Editing a nanobody against a Lacal_2735 family protein

The surface covered by this nanobody was a helical face of a Lacal_2735 family protein from Psychroserpens sp. Aliphatic and aromatic side chains lay there among glutamines and charged residues, many of them acidic.

Target sequence: MREITKPSVVITIDNLIKEKQLLVAQYSVLIEDAYNYMENDNELSDIFEYEATQVMHRITQLDTKLSLSLV

Starting nanobody: QVQLVESGGGSVQAGGSLRLSCAASGNTDSIQSYGWFRQAPGKEREGVAALNVGDGSTYYADSVKGRFTVSLDNAKNTVYLQMNSLKPEDTALYYCAAGFIKLYRGYVSRRRMDYWGQGTQVTVSA

All structures and binding effects described here were computed, and none was measured in a laboratory. Each step edited the template, meaning the best design so far. Residues are numbered sequentially along each chain, not by an antibody scheme.

1. As a result of D114Y, predicted affinity toward the target fell. The edit replaced a small acid in CDR3 with a large aromatic residue. Neither the starting nanobody nor the variant could be placed reliably on the target, so no contacts explained the decline. D114 stayed.

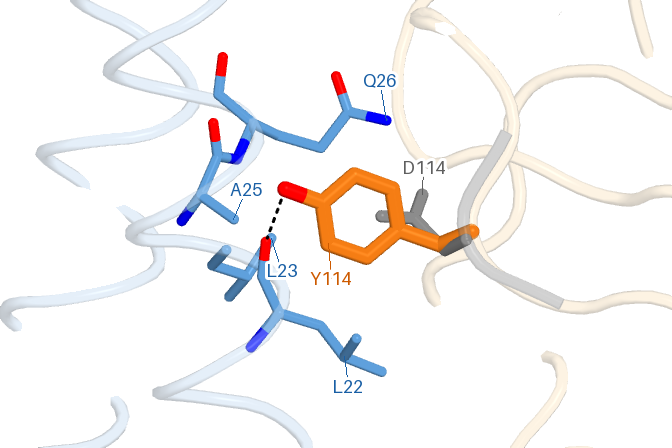
D114Y near target L22, L23, A25 and Q26, with the old side chain in gray, the new one in orange and target residues in blue. Only one of the repeated predictions is pictured each time, with dashes for its possible hydrogen bonds; the text follows the consensus of the predictions, so the two can differ.

2. For N27S/S30R/R105H, the computed verdict was an impaired binder. CDR1 lost an amide and gained an arginine, while CDR3 traded an arginine for histidine. The binding mode remained uncertain, leaving the cause unknown, and the edits were dropped.

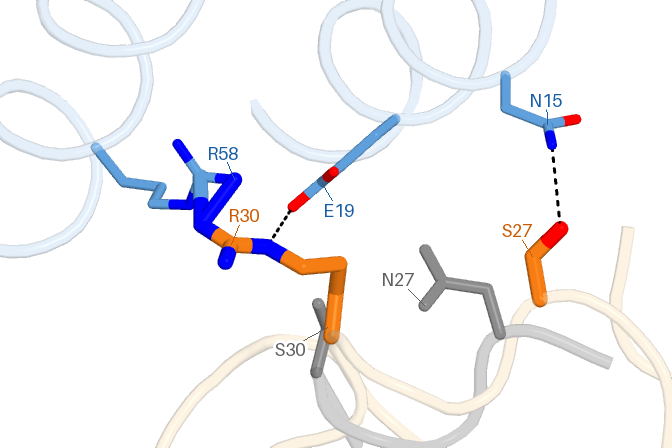
S30R and N27S with target N15, E19 and R58.

3. Adding F100I to the binder was predicted to make binding far tighter. A well-defined complex emerged, in which I100 of CDR3 rested against target L22 and L23 while its backbone hydrogen-bonded to target R58. A branched aliphatic side chain may have fitted beside the two leucines more easily than a broad phenyl ring. This variant became the template.

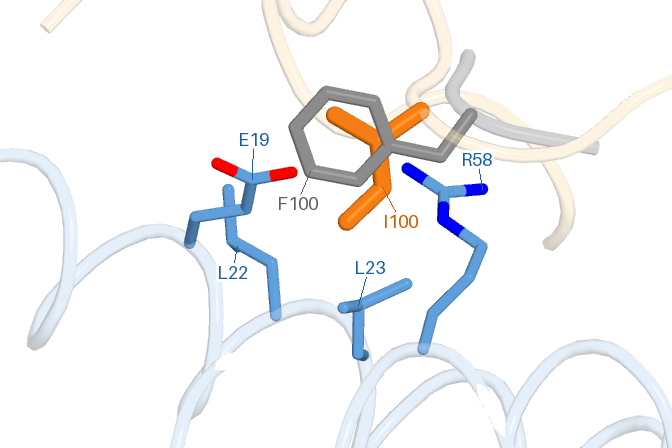
F100I with target E19, L22, L23 and R58.

4. Our model suggested that R105H/Y107F left recognition of the target about the same. R105 had only grazed target E43 and I47, whereas H105 settled against L44 and I47. Conversely, F107 kept only a faint version of the packing Y107 had made with target Y37 and F48, and binder Y104 lost its packing against target I47. Gains and losses may have cancelled, and the template was unchanged.

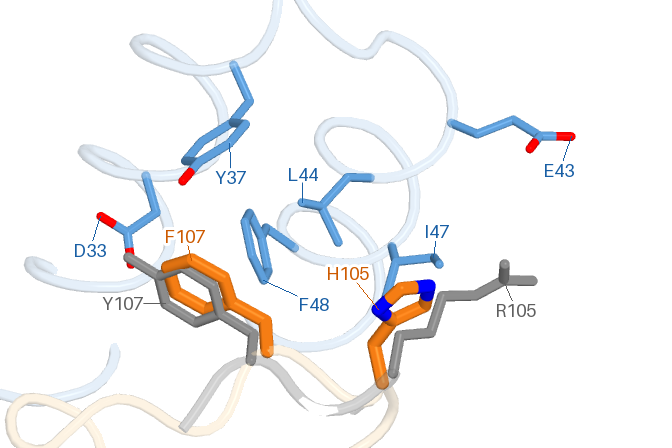
Y107F and R105H with target Y37, E43, L44, I47 and F48.

5. With R112N/D114T, much of the predicted affinity was lost. R112 had formed a salt bridge with target D33, and D114 had lain against target L22 while hydrogen-bonding to Q26. The variant had no dependable placement and was discarded. Neutral asparagine could not supply the salt bridge, a plausible cause, although the two edits were not separated here.

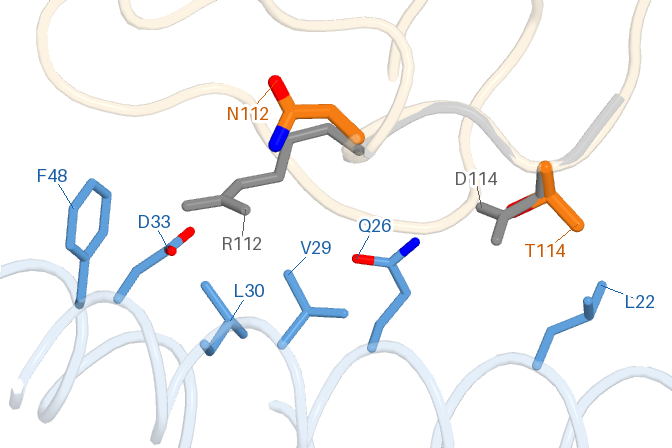
R112N and D114T overlaid on the template's pose, with target L22, Q26, L30 and D33.

6. For R112G alone, the modelled verdict was a severely impaired binder. Glycine removed the side chain that had paired with target D33, and the complex was no longer well defined. This template seemed to depend on the arginine, though added backbone flexibility may also have mattered. R112 stayed.

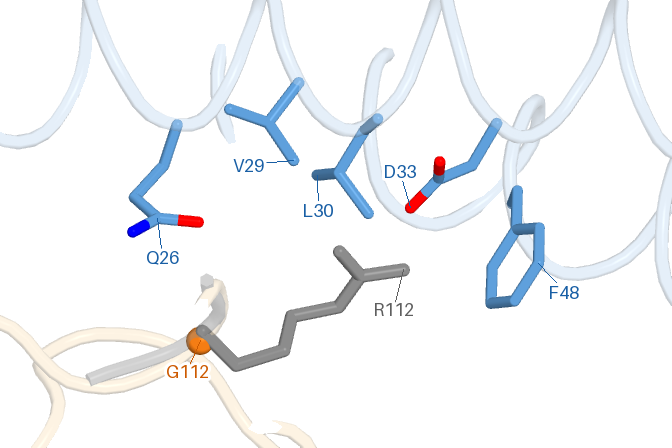
R112G overlaid on the template's pose, with target Q26, V29, L30, D33 and F48.

7. Adding I100L/R105S/Y107R was expected to weaken binding. L100 kept the isoleucine's contacts and also reached target E19, S105 only skimmed the surface, and R107 lay against target L44 instead of Y37 and F48. Elsewhere, new contacts included a backbone hydrogen bond from binder Y104 to target E51, but packing was lost between binder I101, Y104 and D114 and target Q26, I47 and L22, respectively. Losing the aromatic ring at 107 may have contributed, but no edit was isolated and none was kept.

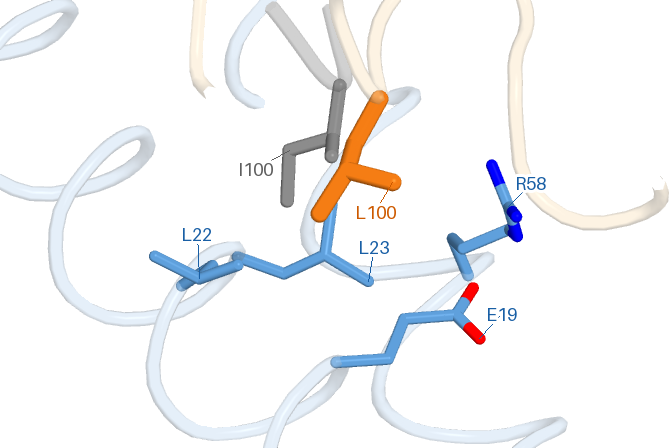
I100L with target E19, L22, L23 and R58.

8. Our model suggested that Y104R/D114G hindered recognition. Y104 had packed against target I47 and E51, and R104 kept the first contact while forming a salt bridge with E51. G114, however, lost the hydrogen bond to target Q26 and most of the contact with L22. Binder Q1 gained a backbone hydrogen bond to target N15, while binder S30 came away from target E19. A new charge pair was apparently not enough to offset the losses, and the template stood.

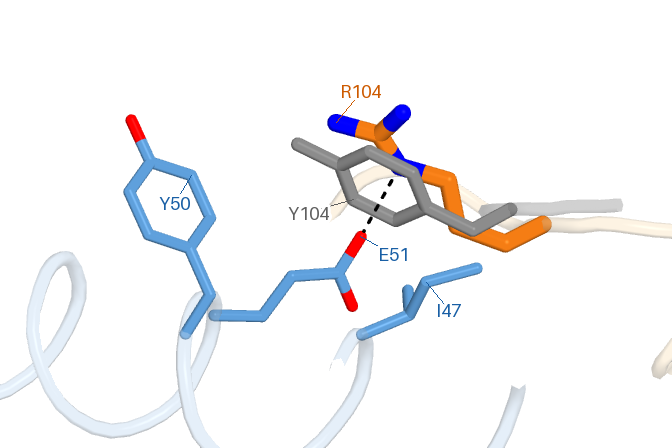
Y104R with target I47, Y50 and E51.

9. As a result of I100V/I101R/R105Y, computed affinity dropped steeply. The edits shortened the side chain touching target L22 and L23, put a charge where I101 had met target Q26 and L30, and replaced the lightly engaged R105. No reliable complex remained, and the variant was discarded. Arginine may have been hard to accommodate at 101, though any of the edits could have contributed.

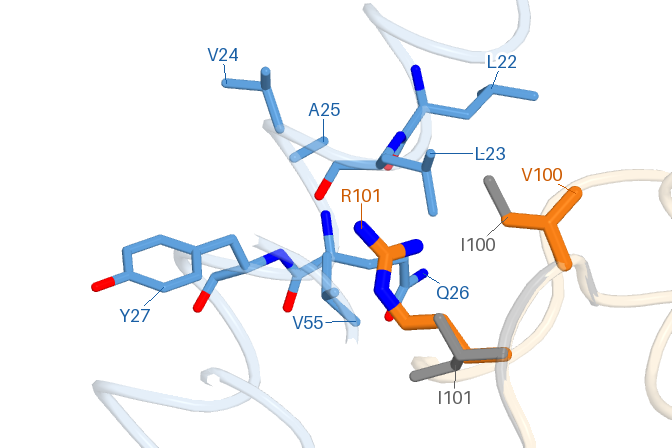
I101R and I100V overlaid on the template's pose, with target L22, L23, Q26 and V55.

10. For I101N, the predicted verdict was a much poorer binder. Asparagine is close to isoleucine in size but polar, and with it in place of the side chain that met target Q26 and L30, the binding mode became uncertain. Burying an amide is costly unless it finds hydrogen-bond partners, so this position probably needed a nonpolar residue. The edit was dropped.

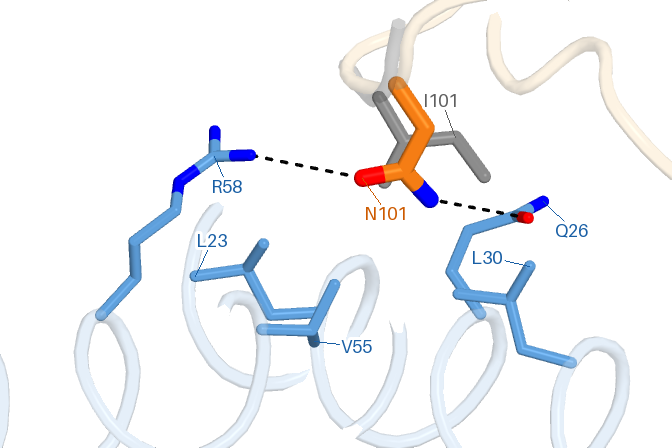
I101N with target L23, Q26, L30, V55 and R58.

11. Adding I100D/R112Y was predicted to make binding far weaker. One edit put an acid where isoleucine had met target L22 and L23, and the other removed the positive partner of target D33. Either could explain why the variant had no convincing placement, and neither was kept.

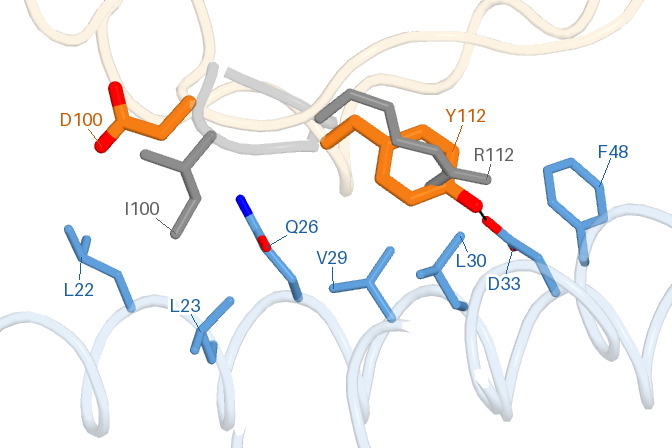
R112Y and I100D with target L22, L23, L30 and D33.

12. Our model suggested that I100P greatly hindered recognition. I100 had used both its side chain, against target L22 and L23, and its backbone, bonded to target R58. Proline offers less reach and restricts backbone geometry, so it may have disturbed both roles. The complex became uncertain, and I100 stayed.

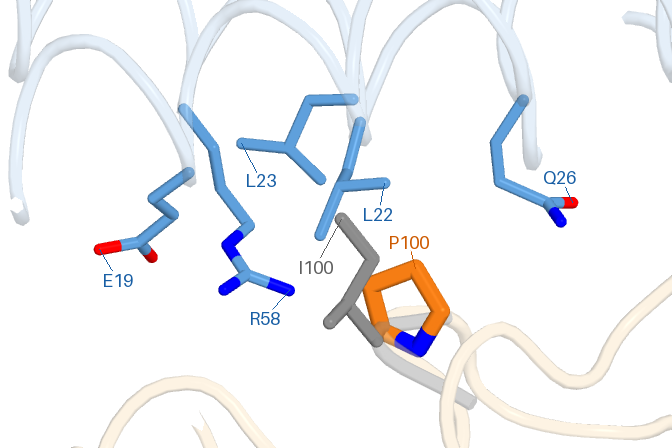
I100P with target E19, L22, L23, Q26 and R58.

13. With R112F/D114L/Y115I, predicted affinity fell sharply. The hydrophobic replacements could not reproduce the salt bridge from R112 to target D33 or the side-chain hydrogen bond from D114 to Q26, and the Y115 ring that had rested on target L22 was gone. No trustworthy pose remained, suggesting that extra nonpolar surface was a poor substitute. The variant was discarded.

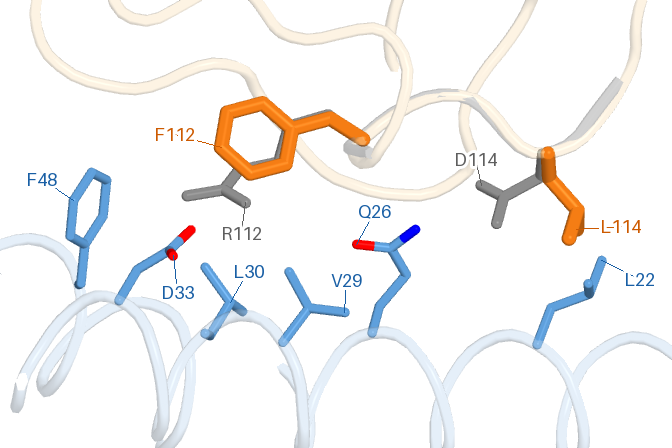
R112F and D114L overlaid on the template's pose, with target L22, Q26, L30 and D33.

14. For Q32W/I101V, the computed verdict was an improved binder. In CDR1, Q32 had hardly reached target R58, whereas W32 lay against it. V101 kept contact with target Q26 but gave up L30. A broad indole ring suits packing along an arginine and may explain the gain, although neither edit was tested alone. Both entered the template.

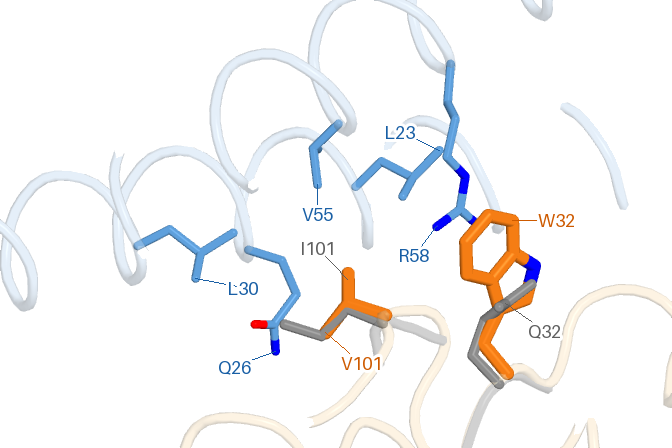
I101V and Q32W with target L23, Q26, L30, V55 and R58.

15. Adding R112G to this new template was expected to make binding far weaker. Here R112 had packed against target L30 as well as pairing with D33. Glycine had no side chain for either role, and as in step 6 the nanobody lost its defined placement. The template stayed as it was.

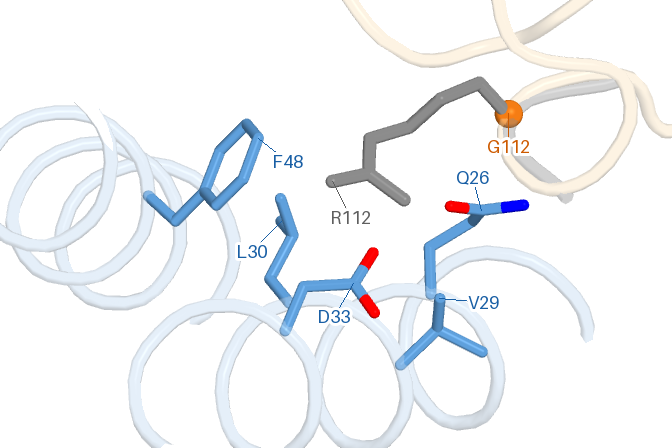
R112G overlaid on the updated template's pose, with target Q26, V29, L30, D33 and F48.

16. Our model suggested that Y104W/R112G/D114T greatly enhanced recognition. The nanobody shifted on the target. W104 spread across target D46, I47 and Y50, where tyrosine had met I47 and E51. G112 gave up the arginine's contacts but hydrogen-bonded through its backbone to target Q26 and E51, and T114 preserved the aspartate's contacts with L22 and Q26. Binder I100 left target L22 and gained packing against V55 and R58. Binder S30 exchanged contact with target E19 for a backbone hydrogen bond to R58, and binder N27 left target N15. Since R112G alone had been very damaging, its companions probably favored a pose in which glycine let the backbone approach the target. All three edits were carried forward.

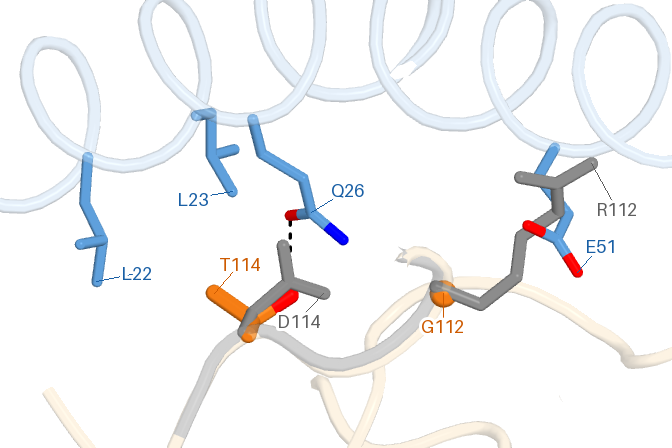
R112G and D114T with target L22, L23, Q26 and E51, the earlier binder overlaid on the variant's pose.

17. As a result of I100Y/V101S, much of the computed affinity was lost. Y100 kept target L23 and R58 and added a hydrogen bond to E19, but lost V55. S101 touched target E51 and Q54, as valine had. Despite some new contacts elsewhere, the backbone hydrogen bonds from binder S30 and K102 to target R58 and Q54 disappeared, as did the packing of binder Y107 against target F48. A bulky ring at 100 and a polar group at 101 echoed earlier unfavorable residues, and either may have unsettled the loop. Neither edit was kept.

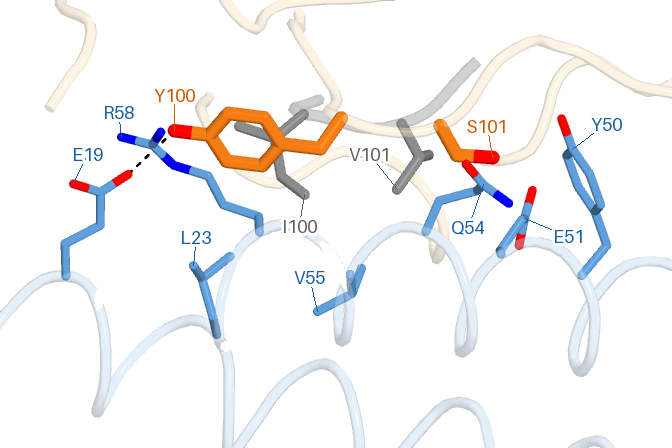
I100Y and V101S with target E19, L23, E51, Q54, V55 and R58.

The best design overall came from step 16. It carried Q32W/F100I/I101V/Y104W/R112G/D114T and was predicted to bind far better than the starting nanobody, with a confidently modelled interface.

Final nanobody: QVQLVESGGGSVQAGGSLRLSCAASGNTDSIWSYGWFRQAPGKEREGVAALNVGDGSTYYADSVKGRFTVSLDNAKNTVYLQMNSLKPEDTALYYCAAGIVKLWRGYVSRRGMTYWGQGTQVTVSA

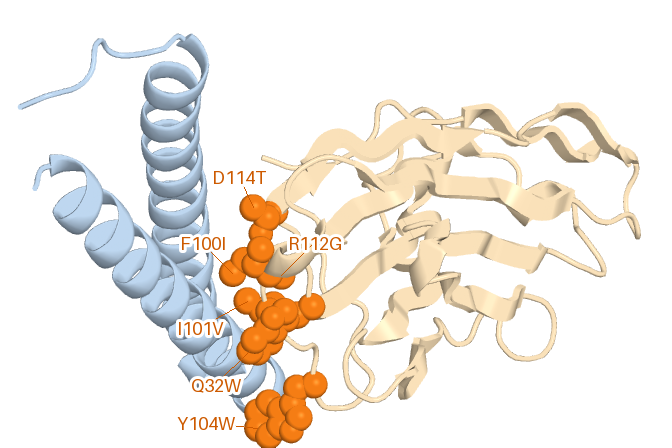
The whole final complex, with the target in pale blue, the binder in pale orange and side chains that differ from the start as orange spheres.

The predictions favored an interface carried mainly by CDR3. Position 100 did best with isoleucine, against target L23, V55 and R58, and position 101 with a compact nonpolar residue. Aromatic W104 and Y107 covered the target patch formed by L44, D46, I47, F48 and Y50, while binder Y115 rested on target L22. In CDR1, the S30 backbone bonded to target R58, whereas W32 had no clear contact in the final pose.

Polar contacts centered on target Q26, which bonded to the backbones of binder R111, G112 and M113 and to the small polar side chain of T114. Target E51 bonded to binder S109 and G112, target Q54 bonded to the backbone of binder K102, and target D33 formed a salt bridge with binder R111.

The predictions disfavored phenylalanine or proline at 100 and asparagine at 101. They also disfavored combinations that put a charged or polar residue at either position, or glycine or a bulky residue at 114. Position 112 depended on context: arginine was preferred in the earlier pose, and glycine was favored only together with W104 and T114.